A phenylalanine exposed on a strand lies at the centre of the site, with small nonpolar residues beside it and arginines and glutamates around it. It belongs to the target, the alanine, arginine and proline rich protein of Mycobacteriaceae.

Target sequence: MAFADAALRRVLEVIDRRRPVTQLRPLITPALTDTVLGLSRVPQSAAARLRRVRLRMVDGDDGPAAEVFGTYTRGPRVRAIAARITQEGERWRIVALEIG

Starting design, a helical minibinder of 94 residues: NISSITISELANILAEEDGEVDEEDIKEILESIAEAMGMSKEEVKEDLRRKIRMLAVFLEMIEEEEDEDEEWKKAFQWLRGKYEAYKKLLELLE

Co-folded model of the target and the binder:
Amino acid sequence: MAFADAALRRVLEVIDRRRPVTQLRPLITPALTDTVLGLSRVPQSAAARLRRVRLRMVDGDDGPAAEVFGTYTRGPRVRAIAARITQEGERWRIVALEIG
Amino acid sequence: NISSITISELANILAEEDGEVDEEDIKEILESIAEAMGMSKEEVKEDLRRKIRMLAVFLEMIEEEEDEDEEWKKAFQWLRGKYEAYKKLLELLE
């Protein structure tokens, strides 16, 4: 849970241009880094605030994995962030991400 | 560069539309995105299938919760809208 919350929070903060992408890069795949940077090119109307995070552990082909669902707000708007994370050695990494 | 948006961003746009959309315009935009990403039509379809499968898992996970939290319900509704948007995009290519 600690990794999932921290990782989703960093994704949102990078999109908002409140955190440098270098602090997110080790937590996600290179392809997803490009996706997040693309989203950050559009100015956001309000800062994202991560609200609730739910995690379900699953069996991954290459070891432990989890499905992570979070809610966040931007002003009055409520949105969702969904990710799949996998453990690679001692480190977790986001390998799939849907946000918006 | 008209393809500076991603497939995910296009789905977000489609999910927020309440009226009928011009399917030919949407298909043309999707094909332009694919060209910019260097993806074949079949690669785009497979990417959409992965996204649909991913969102289906999350919809099932969240639907099983009996939760009256208004924010949770709104996020679920938005997620379902995006799921349907990805399915529409796939249908336009099939």

All structures and binding outcomes here are computational predictions, and none has been measured. Each trial mutates the working design, the best binder so far, and is compared with it.

Trial 1 makes M61N+E71D. In the binder's third helix, Met61 rests on target Arg54, Leu55 and Arg56; in its fourth, Glu71 pairs with target Arg51 and touches Val78. The mutations are predicted to diminish binding. Asn61 hydrogen-bonds to target Glu67 but leaves Arg54 and Leu55, and Asp71 loses the salt bridge, so shorter reach may hurt at either position.

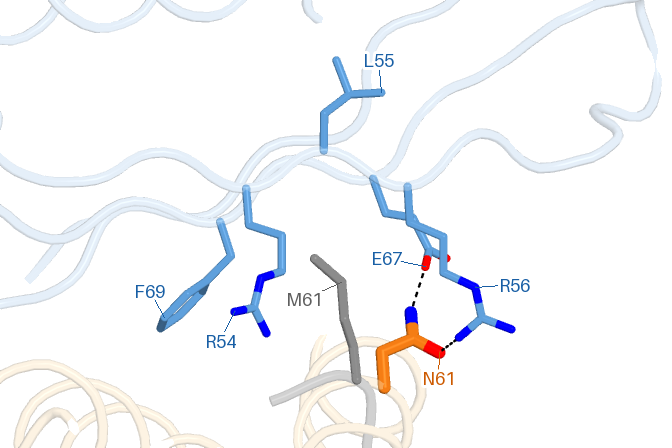
M61N beside target Arg54, Arg56 and Glu67, with the old side chain gray, the new one orange and target residues blue. In every panel, a dashed line is a polar contact in that particular model; some don't hold up in repeat predictions, and the text doesn't count them.

Trial 2, M61W+W72M, replaces the same methionine and fourth-helix Trp72, which covers target Arg52, Arg54, Thr71 and the central Phe69. This pair is predicted to boost binding greatly and enters the working design. Met72 keeps those partners, while Trp61 extends its position's contacts to target Glu67, Val68 and Phe69. The broad indole plausibly covers the strands better, although neither mutation is tested alone.

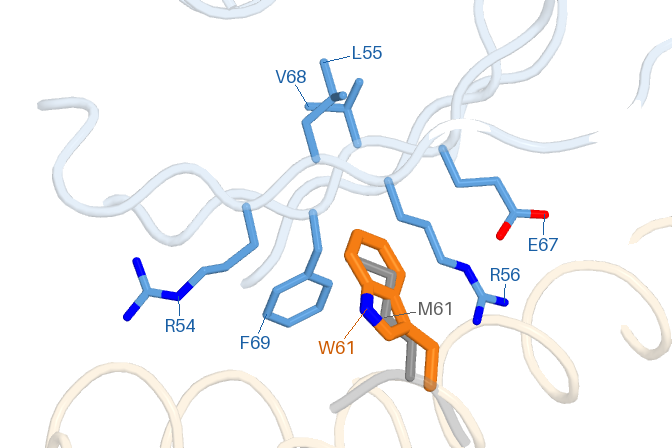
M61W among target Arg54, Arg56, Glu67 and Phe69.

In trial 3, S4E+W61Y exchanges that new tryptophan and Ser4, a loop residue grazing target Arg41. The change is predicted to impair binding severely. Glu4 finds no lasting partner, and Tyr61 hydrogen-bonds to the target backbone at Leu55 and Arg56 but misses Val68 and Phe69. Polar bonds may be poor compensation for lost nonpolar packing.

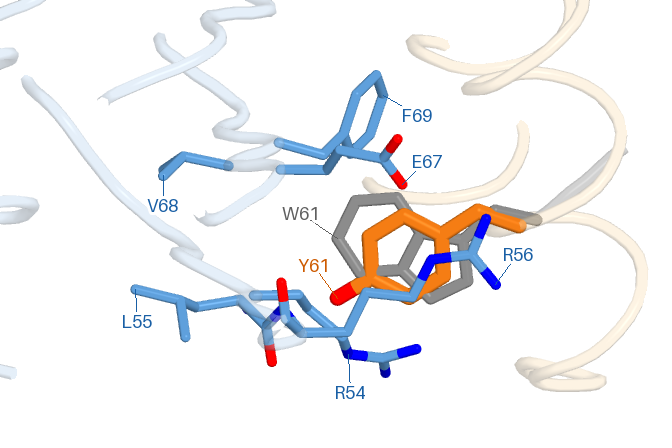
W61Y with target Leu55, Arg56, Val68 and Phe69.

Trial 4 introduces M54Q+I62F into the third helix, where Met54 lies across target Ala82, Ala83, Ala96, Leu97 and Glu98, and Ile62 meets target Phe69. Predicted binding is greatly diminished. Gln54 retains only Ala96, and Phe62 makes no stable contact. A polar amide probably suits this largely nonpolar patch poorly, though either loss could matter.

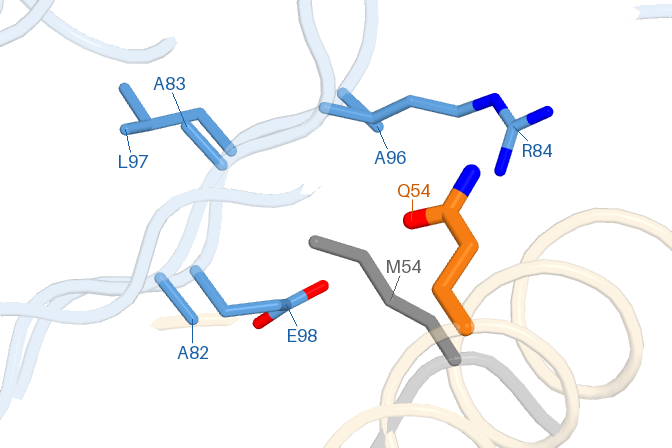
M54Q over target Ala82, Ala83, Ala96 and Leu97.

Trial 5, K51L+A75I, alters third-helix Lys51, salt-bridged to target Glu98, and fourth-helix Ala75, tucked against target Phe69, Thr71 and Ala80. These mutations are predicted to impair binding sharply. The binder cannot be placed reliably, so contacts offer no explanation; crowding by isoleucine and removal of the charge are both possibilities.

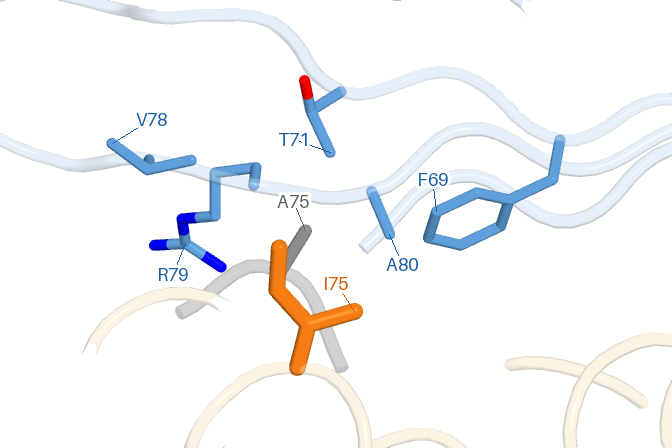
A75I beside target Phe69, Thr71 and Ala80.

Trial 6 tests M54Q+L55Y, changing Met54 on the target's alanine-rich patch and Leu55, which leans on target Glu98. The expected result is much diminished binding. Tyr55 keeps that contact, but Gln54 only skims the surface, and binder Phe58 loses target Val68, Phe69 and Ala83. A second large loss involving glutamine strengthens the suspicion that this position needs a nonpolar side chain.

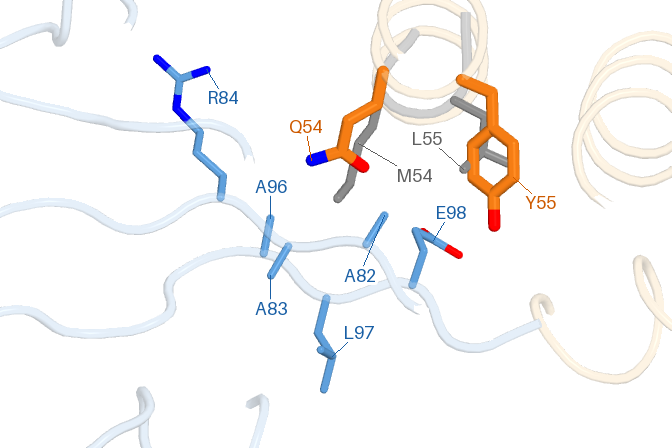
M54Q+L55Y near target Arg84, Ala96 and Glu98.

In trial 7, V57F+E71Q replaces third-helix Val57, which brushes target Arg56 and Glu67, and Glu71, now paired with target Arg51 and Arg52. Together they are predicted to impair binding. Phe57 remains marginal, while Gln71 keeps target Val78 but forms no salt bridge. The missing negative charge is the likelier cause.

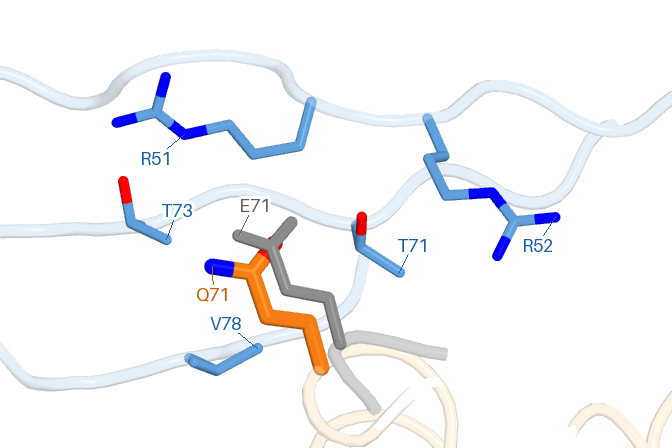
E71Q with target Arg51, Arg52 and Val78.

Trial 8 makes E9V+W78V. First-helix Glu9 touches target Leu39, while fourth-helix Trp78 lies on target Arg79 and Gly100, hydrogen-bonding to the latter's backbone. The pair is predicted to improve binding and is carried forward. Val9 adds target Val42, and binder Val78 gives up the hydrogen bond but reaches target Ala80. A closer nonpolar fit at either position could explain the gain.

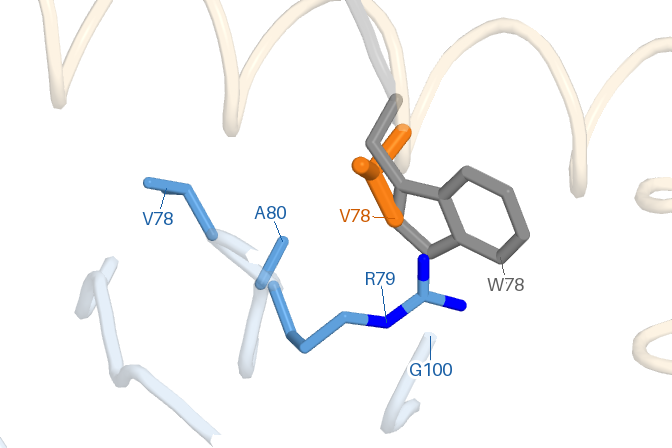
W78V against target Arg79, Ala80 and Gly100.

Trial 9, F58I+Y86H, changes third-helix Phe58, which spans target Glu67, Val68, Phe69, Ala82 and Ala83, and fourth-helix Tyr86, which rests against and hydrogen-bonds to target Glu98. Binding is predicted to diminish. His86 keeps only the hydrogen bond, and Ile58 loses Val68 and Ala83, suggesting that the smaller side chains cover too little surface.

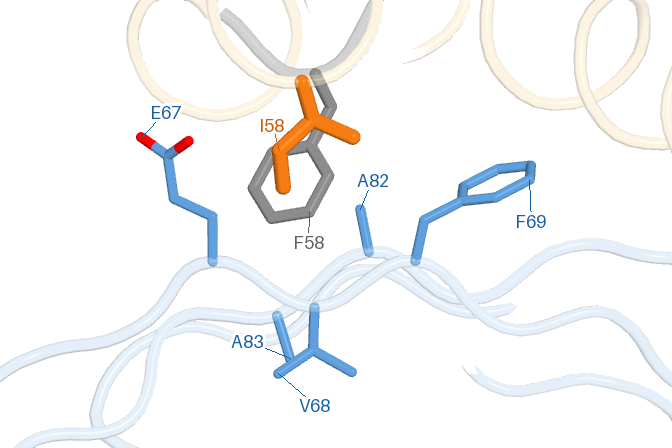
F58I among target Val68, Phe69, Ala82 and Ala83.

In trial 10, M54F+V57R replaces Met54 on the alanine-rich patch and Val57 near target Arg56 and Glu67. Predicted binding is essentially unchanged, and the working design stands. Phe54 preserves most of methionine's contacts. Arg57 forms a salt bridge with target Glu67 but approaches target Arg56 and Arg84, whose repulsion may cancel the benefit.

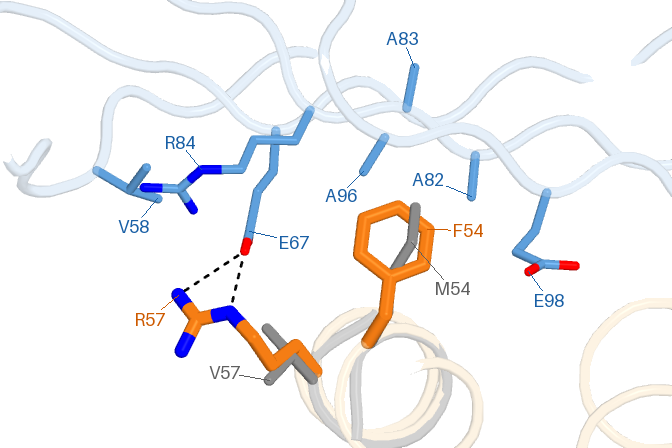
M54F+V57R with target Glu67, Ala82, Arg84 and Ala96.

Trial 11 places L79M+K82L in the fourth helix. Leu79 contacts target Phe69, Ala80 and Ala82, while Lys82 pairs with target Glu98 and hydrogen-bonds to the Ile99 backbone. No appreciable change in binding is predicted. Met79 trades Ala82 for target Ile81, and Leu82 loses the polar bonds, which may therefore be dispensable unless methionine compensates.

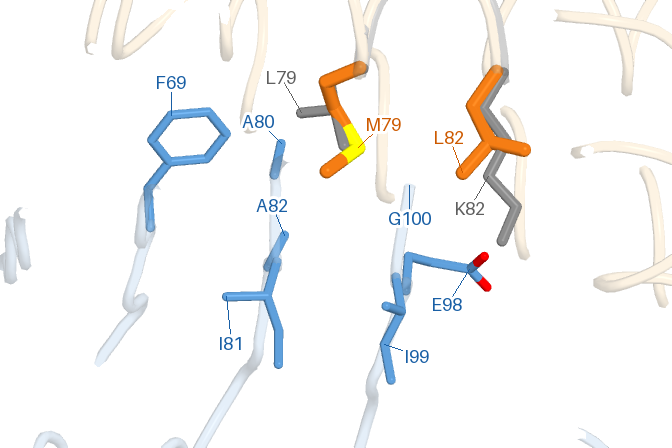
L79M+K82L near target Phe69, Ile81, Glu98 and Ile99.

Trial 12, V57W+E71D, revisits the lightly engaged Val57 and the glutamate bridging target Arg51 and Arg52. The combination is predicted to diminish binding. Trp57 gains packing and a hydrogen bond with target Glu67, but Asp71 no longer reaches Arg52. Length may thus matter alongside charge, although the tryptophan could share the blame.

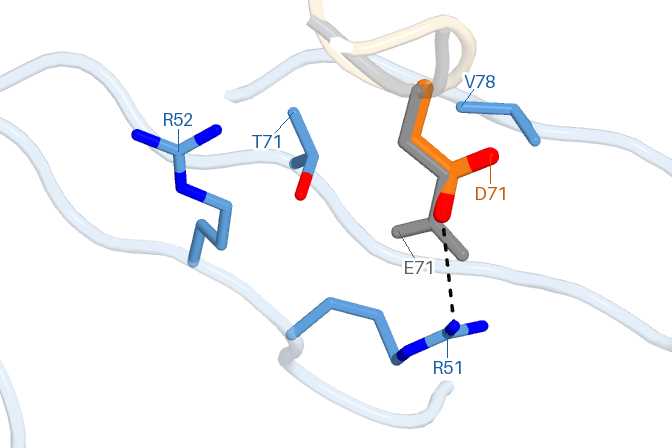
E71D beside target Arg51, Arg52 and Val78.

Trial 13 makes S4H+E16D, where Ser4 skirts target Gly38 and Arg41 and first-helix Glu16 pairs with target Arg77 and Arg79. Modelled binding stays about level. His4 hardly engages the target, and Asp16 keeps the Arg79 salt bridge, which may suffice here.

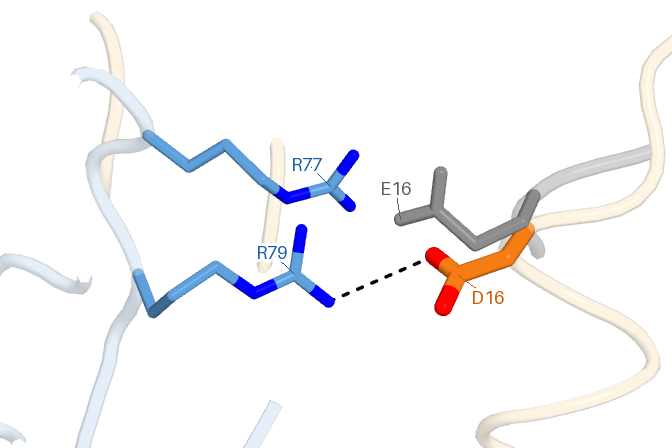
E16D with target Arg77 and Arg79.

In trial 14, S4H+M54F changes the same peripheral serine and the methionine on the alanine-rich patch. The prediction is for much the same binding. His4 settles against target Arg41, and Phe54 keeps all of methionine's partners, so an aromatic ring appears an adequate substitute.

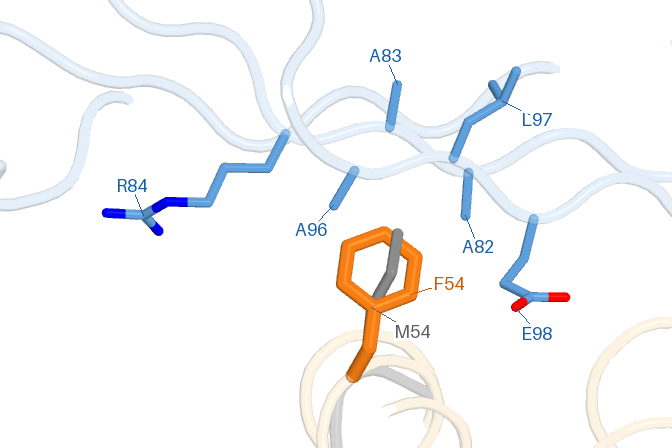
M54F over target Ala82, Ala83, Ala96 and Leu97.

Trial 15, K51R+M54F, alters that methionine along with the lysine paired to target Glu98. Computed binding holds steady. Binder Arg51 preserves the salt bridge and Phe54 the packing, probably because each conserves the relevant chemistry. Like the other neutral pairs, this one is not retained.

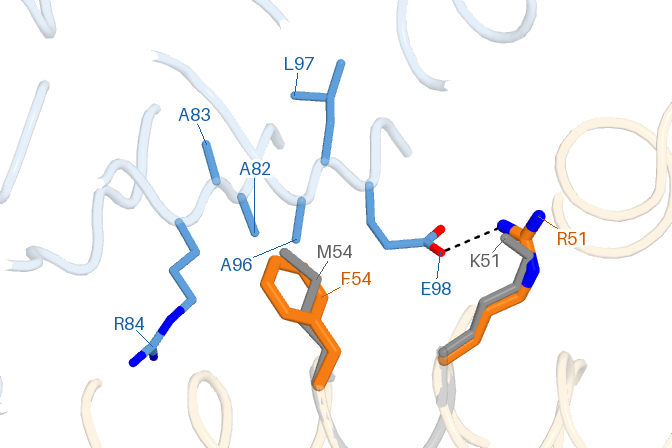
K51R+M54F near target Ala82, Ala96 and Glu98.

Trial 16 tests W61V+M72Y, replacing the tryptophan and methionine that both touch target Arg54 and Phe69. This is predicted to impair binding. Val61 contacts only target Arg56, Val58 and Glu67, and Tyr72 loses target Thr71. New salt bridges from binder Glu66 to target Arg54 and Arg56 apparently cannot offset the reduced coverage.

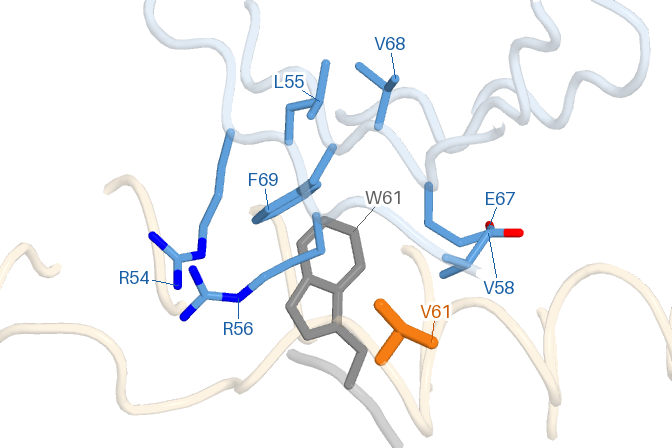
W61V among target Arg54, Arg56, Val58 and Phe69.

In trial 17, F58L+D67E changes Phe58, seated between target Phe69 and the alanine-rich patch, and loop residue Asp67, paired with target Arg54. Diminished binding is predicted. Binder Glu67 maintains the salt bridge, whereas Leu58 makes only glancing contact, pointing to the lost ring as the probable cause.

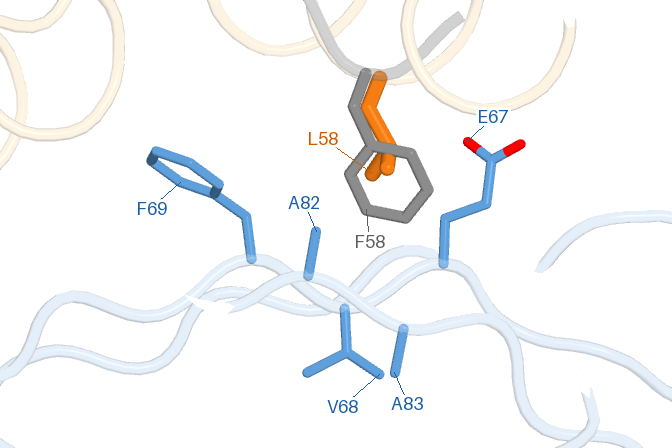
F58L with target Glu67, Val68, Phe69 and Ala82.

Trial 18, S4Y+L79W, enlarges Ser4 near target Arg41 and Leu79 on target Phe69, Ala80 and Ala82. The pair is predicted to impair binding greatly. Tyr4 rests on Arg41 and Trp79 adds target Ile81 and Glu98, but binder Val9, Asn12 and Phe58 lose target Val42, Ile99 and Ala83, respectively. The bulky indole may gain its contacts by displacing its neighbours.

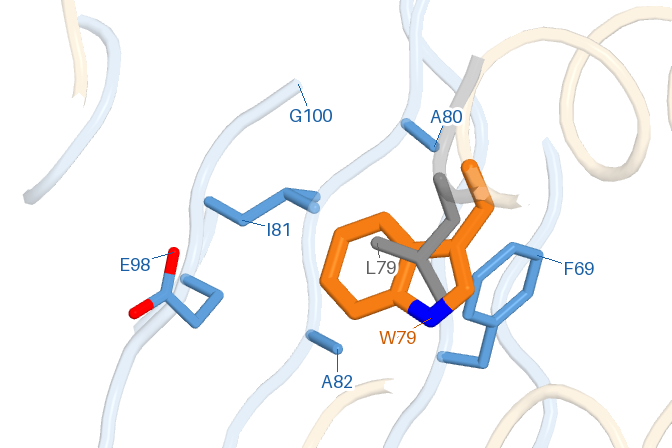
L79W beside target Phe69, Ala80, Ile81 and Glu98.

The best design overall comes from trial 8 and carries E9V+M61W+W72M+W78V, which together are predicted to improve binding greatly over the start.

Final sequence: NISSITISVLANILAEEDGEVDEEDIKEILESIAEAMGMSKEEVKEDLRRKIRMLAVFLEWIEEEEDEDEEMKKAFQVLRGKYEAYKKLLELLE

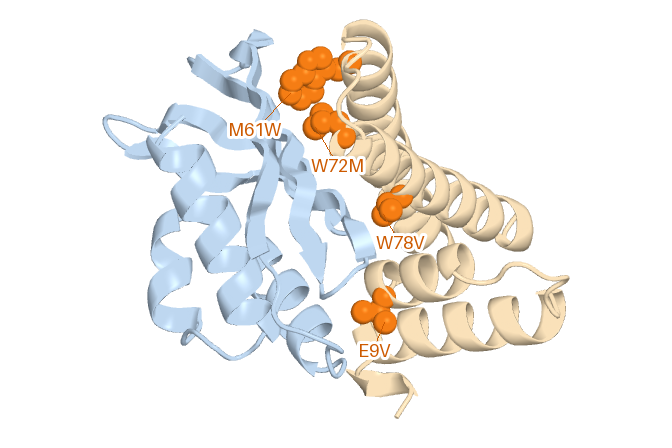
The final complex, with the target pale blue, the binder pale orange and side chains that differ from the start as orange spheres.

The predictions favor broad nonpolar coverage of target Phe69 and the neighbouring strands, although paired mutations leave individual contributions uncertain. On the binder, this means tryptophan at 61, phenylalanine at 58, methionine or phenylalanine at 54, and methionine at 72. Modest side chains suit the flanking positions: valine at 9 and 78, alanine at 75, and leucine or methionine at 79. Among charged residues, the predictions favor glutamate at 71, facing the target's arginines, and possibly a positive charge at 51, facing target Glu98. They disfavor glutamine at 54, smaller residues at 58 and 61, a shorter or neutral residue at 71, and added bulk at 75 or 79.